Designing a nanobody against a C_GCAxxG_C_C family protein

The site on this Lachnospiraceae protein, a member of the C_GCAxxG_C_C family, posed a problem of mixed chemistry. Its largely helical surface placed acidic and basic side chains among leucines and tyrosines, so a binder had to cover nonpolar groups without leaving charges unpaired. All structures and effects on binding described here were computed, not measured.

Target sequence: MKQSLEEKQTLAMEGLATGKNCGQLVLLAYQEELNLPEELLLSLSAGLIEGLGTLEGTCGALIGANLVLAMKNKGNPMVQVEAAHLFQDFVERCGASICKDLRGIGKEKPLCSCEDCIKEAIALLY

Starting nanobody sequence: QVQLVESGGGSAQPGGSLRLSCAVSGSYGSIRAMGWFRQAPGKQRELVARIGVRINEINYADSVKGRFTISRDNGWNTVYLQSNSLKPEDSAVYYCNVRLRLKGSRDPYDYWGQGTQVTVSS

Computed backbone of the complex, before any changes:
Amino acid sequence: MKQSLEEKQTLAMEGLATGKNCGQLVLLAYQEELNLPEELLLSLSAGLIEGLGTLEGTCGALIGANLVLAMKNKGNPMVQVEAAHLFQDFVERCGASICKDLRGIGKEKPLCSCEDCIKEAIALLY
Amino acid sequence: QVQLVESGGGSAQPGGSLRLSCAVSGSYGSIRAMGWFRQAPGKQRELVARIGVRINEINYADSVKGRFTISRDNGWNTVYLQSNSLKPEDSAVYYCNVRLRLKGSRDPYDYWGQGTQVTVSS
Repeated sequence: MKQSLEEKQTLAMEGLATGKNCGQLVLLAYQEELNLPEELLLSLSAGLIEGLGTLEGTCGALIGANLVLAMKNKGNPMVQVEAAHLFQDFVERCGASICKDLRGIGKEKPLCSCEDCIKEAIALLY
Repeated sequence: QVQLVESGGGSAQPGGSLRLSCAVSGSYGSIRAMGWFRQAPGKQRELVARIGVRINEINYADSVKGRFTISRDNGWNTVYLQSNSLKPEDSAVYYCNVRLRLKGSRDPYDYWGQGTQVTVSS
């Protein structure tokens, strides 16, 4: 692996500033490991934003992490088990899986900011 | 409790081979990485080989690249180190290392085996 965890997270925060969504940033953080064109990764994950556009859906960063896991474990039937572990780890670190709950919609403060959700998703893969 | 069961250490001639294994058992939430470190007398513990579970990436120390191969069983929580073309400088205590999160814990921690001696003599 050429990039450290911190380098991957820094690149993701730079990408956030350019308007890329949570799912896109997680996939791009692992672009070297995925060995796929940037345009493909951006297109595949274009909808992984704000709870799949509804706030009621799963966090786009978590979905992005799931996609990286799947691509890096192609052909391994145990990937389903590890996907559940990834989900559980994310909830333990961030407090929830649903976008509106993470962002604290209708409450005084978020459980986990969008920035932190992206960083945690990247860390959980590393 | 988590238990690491190591096996496969011992003595070898220069140019010989040994296969180390480490099985993880017990109650845990998820395994993040598995591998081996080694420590020779008077030296610091150093990475030998490590595999990250989720991104399926392998890291080797430069001193063992091309000679050692790390692998794991899908779903059996066992990691192997095939150590070929052994040299006297490979002599050390080899420690299994597993980074895992316990159920209900927020953070993963490193767990270590008790160590197995590898001795390569001339």

Residues are numbered sequentially along each chain, without antibody numbering conventions. Each mutant was built on the best design so far, and every substitution was in the binder.

(1) Relative to the starting design, S30R was predicted to disfavor complex formation. In CDR1, the serine had rested against target H85 and hydrogen-bonded to D89. Arginine formed a salt bridge with D89 instead, but binder V53 and R54 lost their packing against target E82. The longer side chain may have disturbed the neighboring fit.

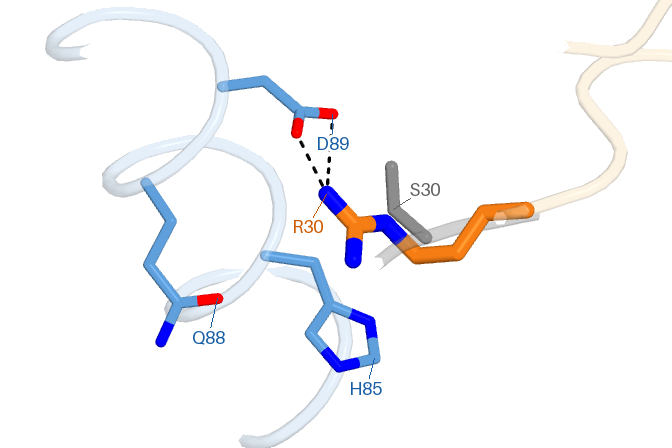
S30R beside target H85, Q88 and D89, with the old side chain in gray, the new one in orange and target residues in blue. Each close-up shows one of several predicted models, with close polar atoms joined by dashes; the text follows the consensus of the predictions, so the two can differ.

(2) G29A with G52K was a predicted gain for binding. CDR1 position 29 only grazed target H85 before and after. In CDR2, lysine packed against and hydrogen-bonded to target Y126, where glycine had made no steady contact. Binder R72 also replaced R54 as the salt-bridge partner of target E82. Neither substitution could be credited alone, and both were carried forward.

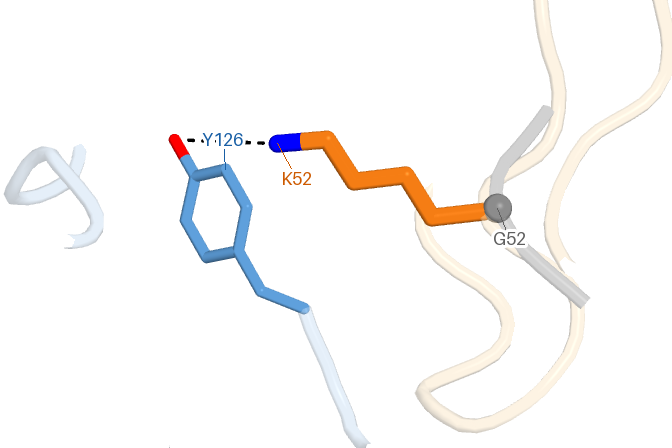
G52K beside target Y126.

(3) E57Y with R106P appeared binding-neutral in the model. In CDR2, tyrosine gave up the glutamate's salt bridge to target K72 and contacted target M1. In CDR3, proline lost the arginine's packing against target R93 but also removed a close pairing of positive charges. Gains and losses may have cancelled, and neither substitution was kept.

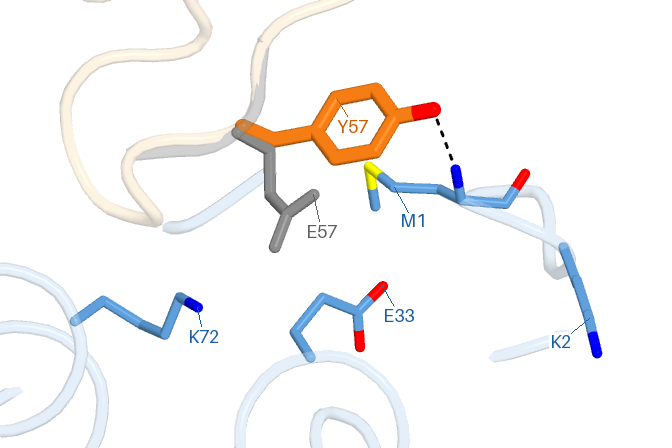
E57Y among target M1, K2, E33 and K72.

(4) With K52M, the best design so far was predicted to be outperformed. Methionine only brushed target Y126, losing the lysine's hydrogen bond. However, binder R54 regained its packing and salt bridge with target E82, while framework R72 left E82 to hydrogen-bond with target N73. The benefit therefore seemed indirect. M52 was carried forward alongside A29.

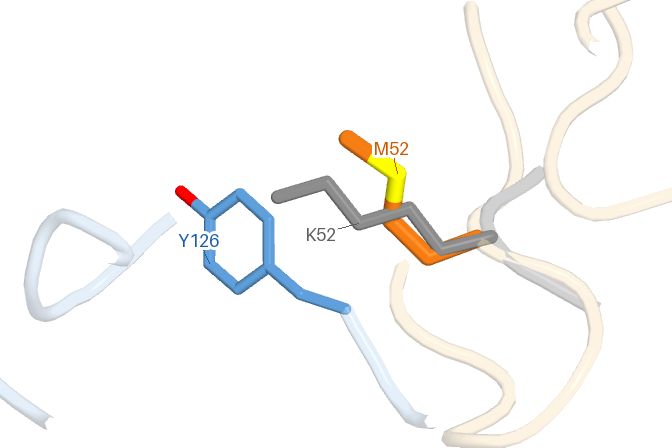
K52M beside target Y126.

(5) Incorporating I31P and R106L was expected to reduce affinity sharply. Proline lost the isoleucine's slight contact with target E82, and neighboring binder S30 lost its hydrogen bond to target D89. R106, which by now hydrogen-bonded to the backbone of target R93, gave way to a leucine that packed against E92 and reached R93 through its own backbone. Either substitution could have been responsible.

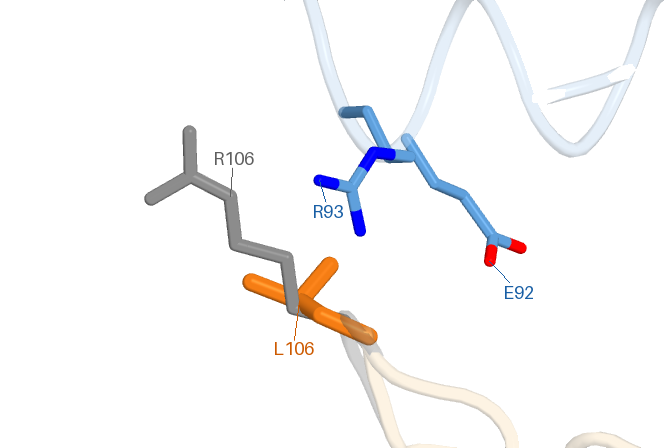
R106L beside target E92 and R93.

(6) R101K seemed to disfavor the modelled complex. The CDR3 arginine had formed a salt bridge with target D89 and lain against E92, whereas lysine bridged to both. The extra ion pair brought no advantage, perhaps because arginine's broad, flat guanidinium group fitted this acidic patch better.

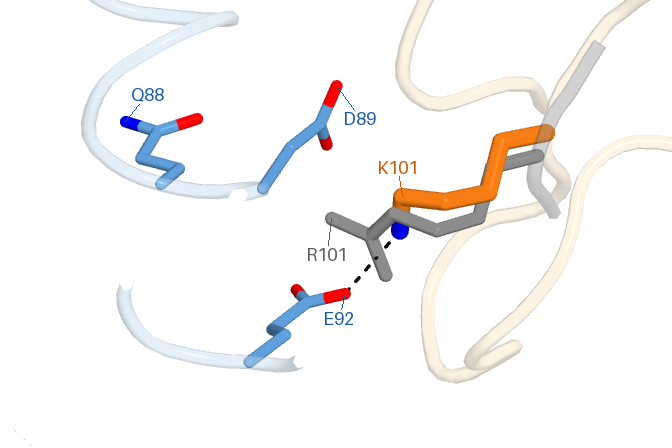
R101K among target Q88, D89 and E92.

(7) D107T was a large predicted loss for binding. The CDR3 aspartate had formed a salt bridge with target R93, which threonine scarcely reached. Since no other contact changed, the result suggested that R93 needed a negatively charged partner.

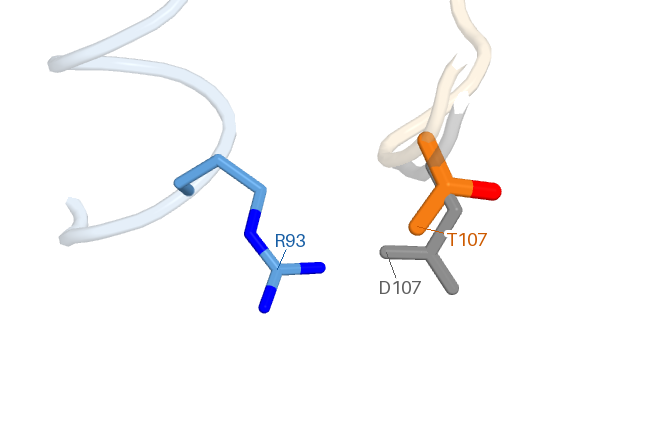
D107T beside target R93.

(8) R106A appeared to hurt modelled binding badly. Alanine removed the like-charge pairing with target R93, but also the packing against that residue and the hydrogen bond to its backbone. These contacts apparently outweighed the repulsion in this design, although the neutral result of mutant 3 showed that losing the arginine was not always costly overall.

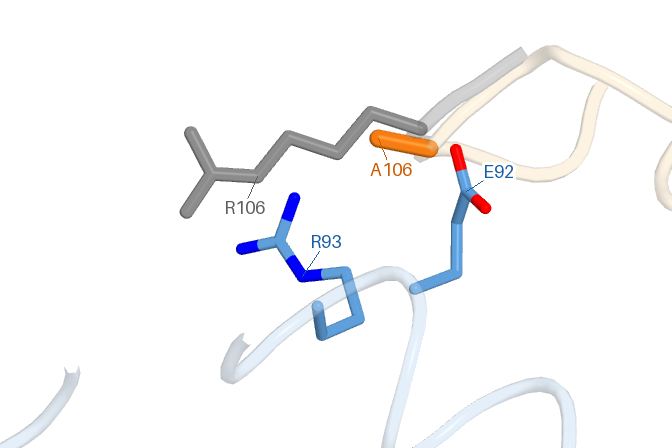
R106A beside target E92 and R93.

(9) Against S30L with R106A, the best design so far remained much the better predicted binder. The mutant could not be placed reliably on the target, so its contacts were unknown. Leucine lacked the hydroxyl that could bond to target D89, but R106A alone had already been very damaging, leaving the leucine's share uncertain.

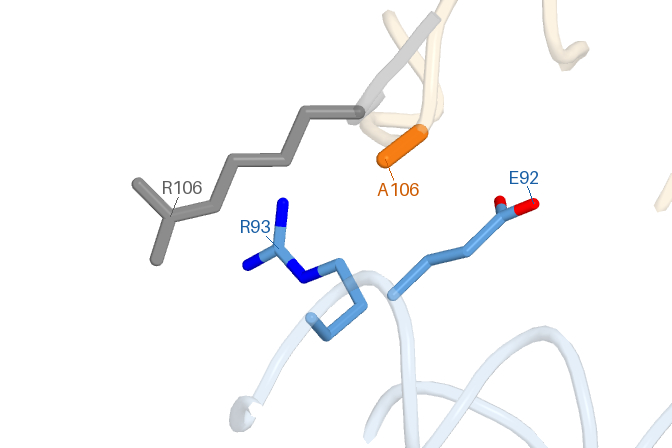
R106A with target E92 and R93.

(10) Incorporating M52L was expected to reduce affinity. Leucine packed against target Y126 more fully than methionine had, yet binder R72 lost its hydrogen bond to target N73. As in mutant 4, closer contact with Y126 went with the poorer design, suggesting that effects on neighboring residues mattered more.

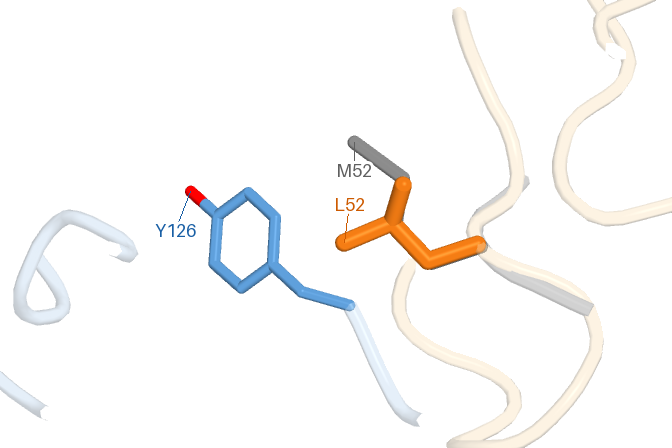
M52L beside target Y126.

(11) A29L with R106D was predicted to disfavor complex formation strongly. L29 gained a backbone hydrogen bond to target H85, but binder S30 lost its bond to target D89. Aspartate gave up the arginine's contacts with target R93 and lay near E92, plausibly trading one repulsion for another. The two effects could not be separated.

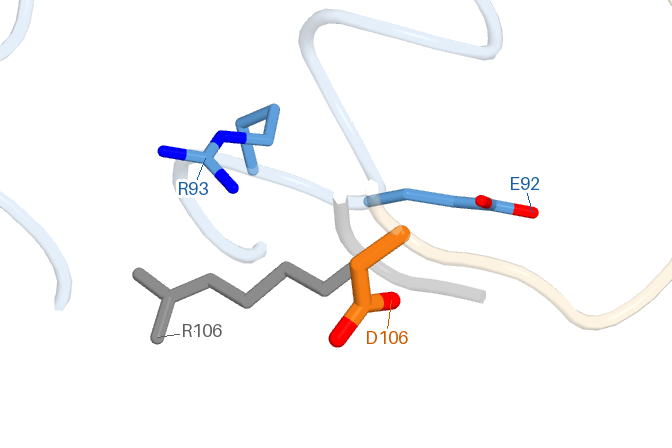
R106D beside target E92 and R93.

(12) R32D was a severe predicted loss for binding. The CDR1 arginine had packed against target L124 and hydrogen-bonded to the backbone of A123 and L124, at the end of a helix. The mutant yielded no dependable binding geometry. Exposed carbonyls at a helix end favor hydrogen-bond donors and positive charge, and an aspartate side chain offers neither.

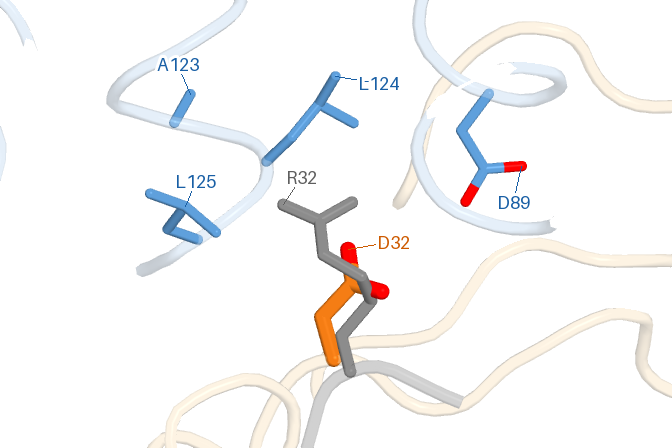
R32D with target D89, A123, L124 and L125.

(13) A29L with M52L seemed to hurt modelled binding greatly. L29 made no steady target contact, and L52 again packed against target Y126 while the bond from binder R72 to target N73 disappeared. Binder R54 and W76 also lost packing. The drop was larger than for M52L alone, suggesting that the bulkier residue at position 29 added a penalty.

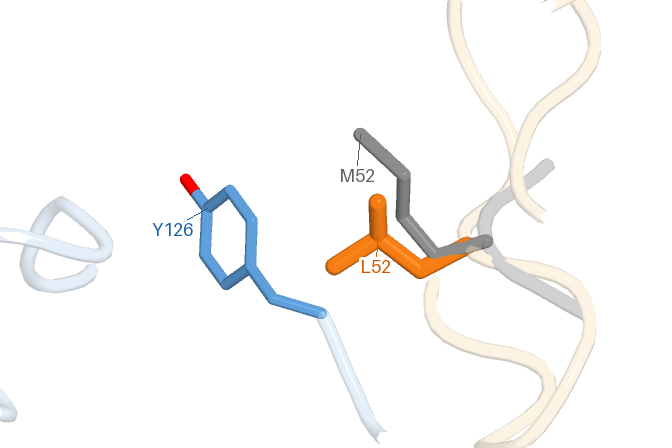
M52L with target Y126.

(14) Against S30N with E57R, the best design so far was predicted to bind far better. Asparagine preserved the serine's contacts. R57 exchanged the salt bridge to target K72 for one to E33 and reached Y126, but approached the positive K8. Binder R106 also lost its bond to the target R93 backbone. Charge reversal was a plausible cause, though it was not tested alone.

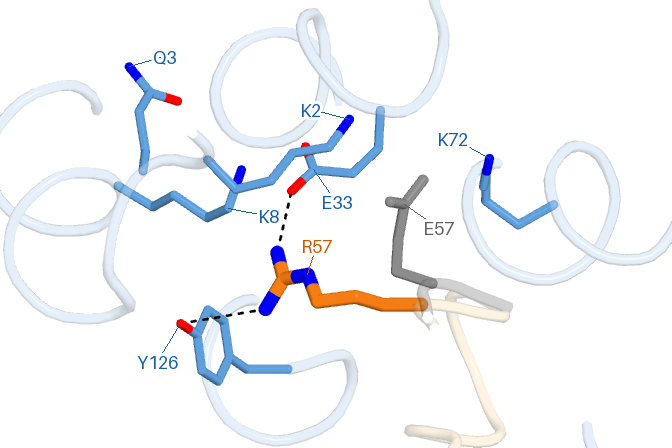
E57R among target K2, Q3, K8, E33, K72 and Y126.

(15) Incorporating R32M and R101N was expected to reduce affinity substantially. Methionine kept the packing against target L124 but lost the backbone hydrogen bonds. Asparagine replaced the salt bridge to target D89 with a hydrogen bond to R93. The binder shifted, and its R54 lost target E82, so both arginines may have helped hold it in position.

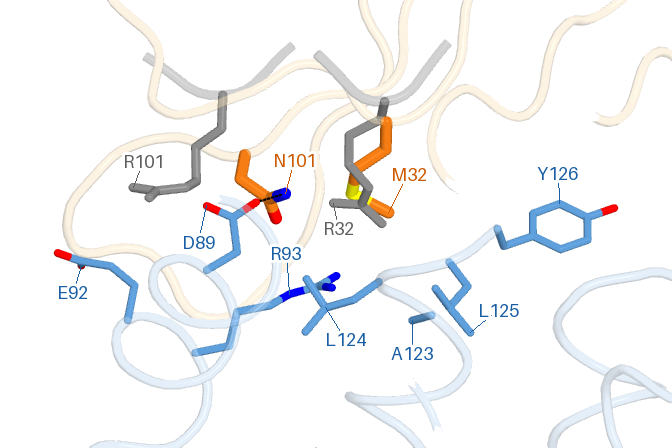
R32M and R101N with target D89, E92, R93 and A123 through Y126.

(16) R32Q seemed to disfavor the modelled complex heavily. Glutamine still packed against target L124, but bonded to the backbone of A123 and Y126 instead of A123 and L124. Binder R54 lost its contacts with target E82 and L125. A neutral donor thus appeared insufficient, implying a need for arginine's charge or reach.

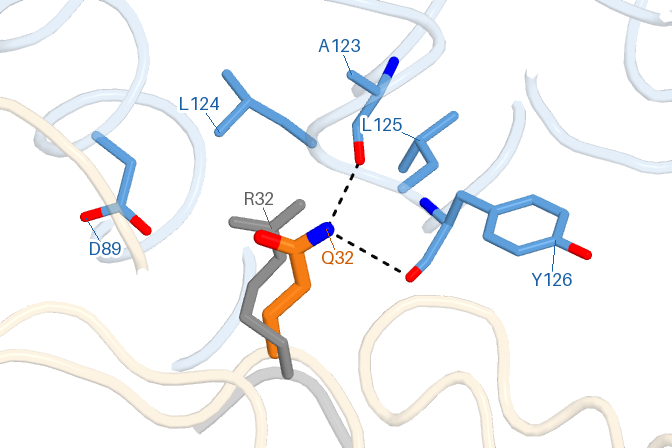
R32Q with target D89 and A123 through Y126.

(17) N56P was a predicted loss for binding. The CDR2 asparagine had hydrogen-bonded to the backbone of target K72. Proline, which cannot donate such a bond, packed against K72 and N73 instead. Binder E57 lost its salt bridge to K72 and binder R72 its bond to N73, so the added packing probably failed to replace these polar contacts.

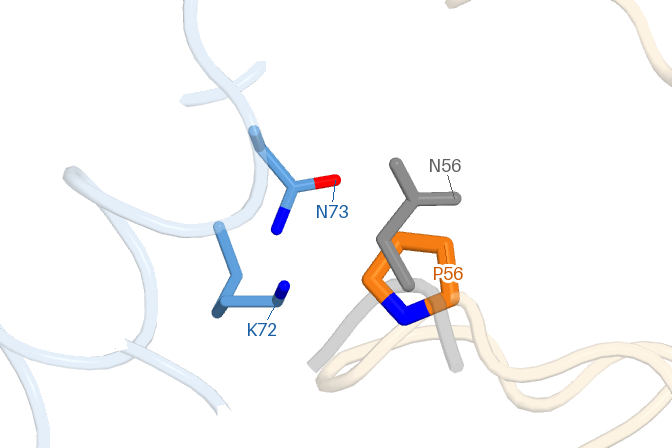
N56P beside target K72 and N73.

The best design overall was mutant 4, which differed from the start by G29A and G52M. It was predicted to bind far better, with a confidently modelled interface.

Final nanobody sequence: QVQLVESGGGSAQPGGSLRLSCAVSGSYASIRAMGWFRQAPGKQRELVARIMVRINEINYADSVKGRFTISRDNGWNTVYLQSNSLKPEDSAVYYCNVRLRLKGSRDPYDYWGQGTQVTVSS

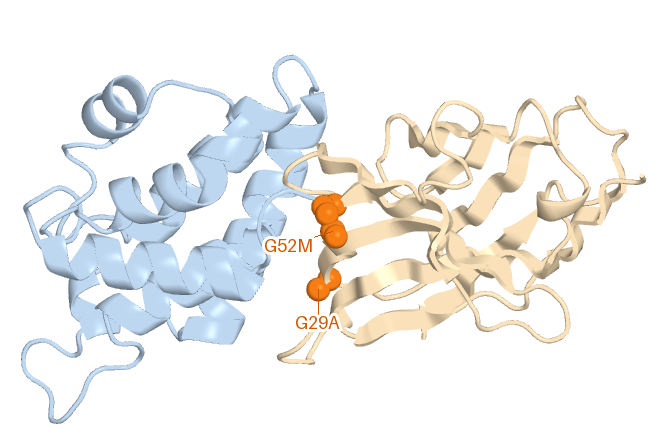
The final complex, with the target in pale blue, the binder in pale orange and the side chains that differ from the start as orange spheres.

For this target, the predictions favored arginine at binder position 32 against the backbone of A123 and L124, arginine at 101 against D89, and R106 with an acidic D107 against R93. Binder R54 occupied the center, packing among target L69, L86 and L125 and pairing with E82 and D89. Neither it nor the nonpolar I55 and W76 that contacted the target nearby was varied. Binder N56, E57 and R72 supplied polar partners for target K72 and N73, though E57 was never changed alone.

The predictions also favored small residues at binder positions 29 and 30, with serine bonding to target D89, and flexible methionine over lysine or leucine at 52. They argued against adding bulk in CDR1, removing the charge at 32 or 107, placing proline at 56, and pursuing contact with target Y126 at the expense of the surrounding polar network.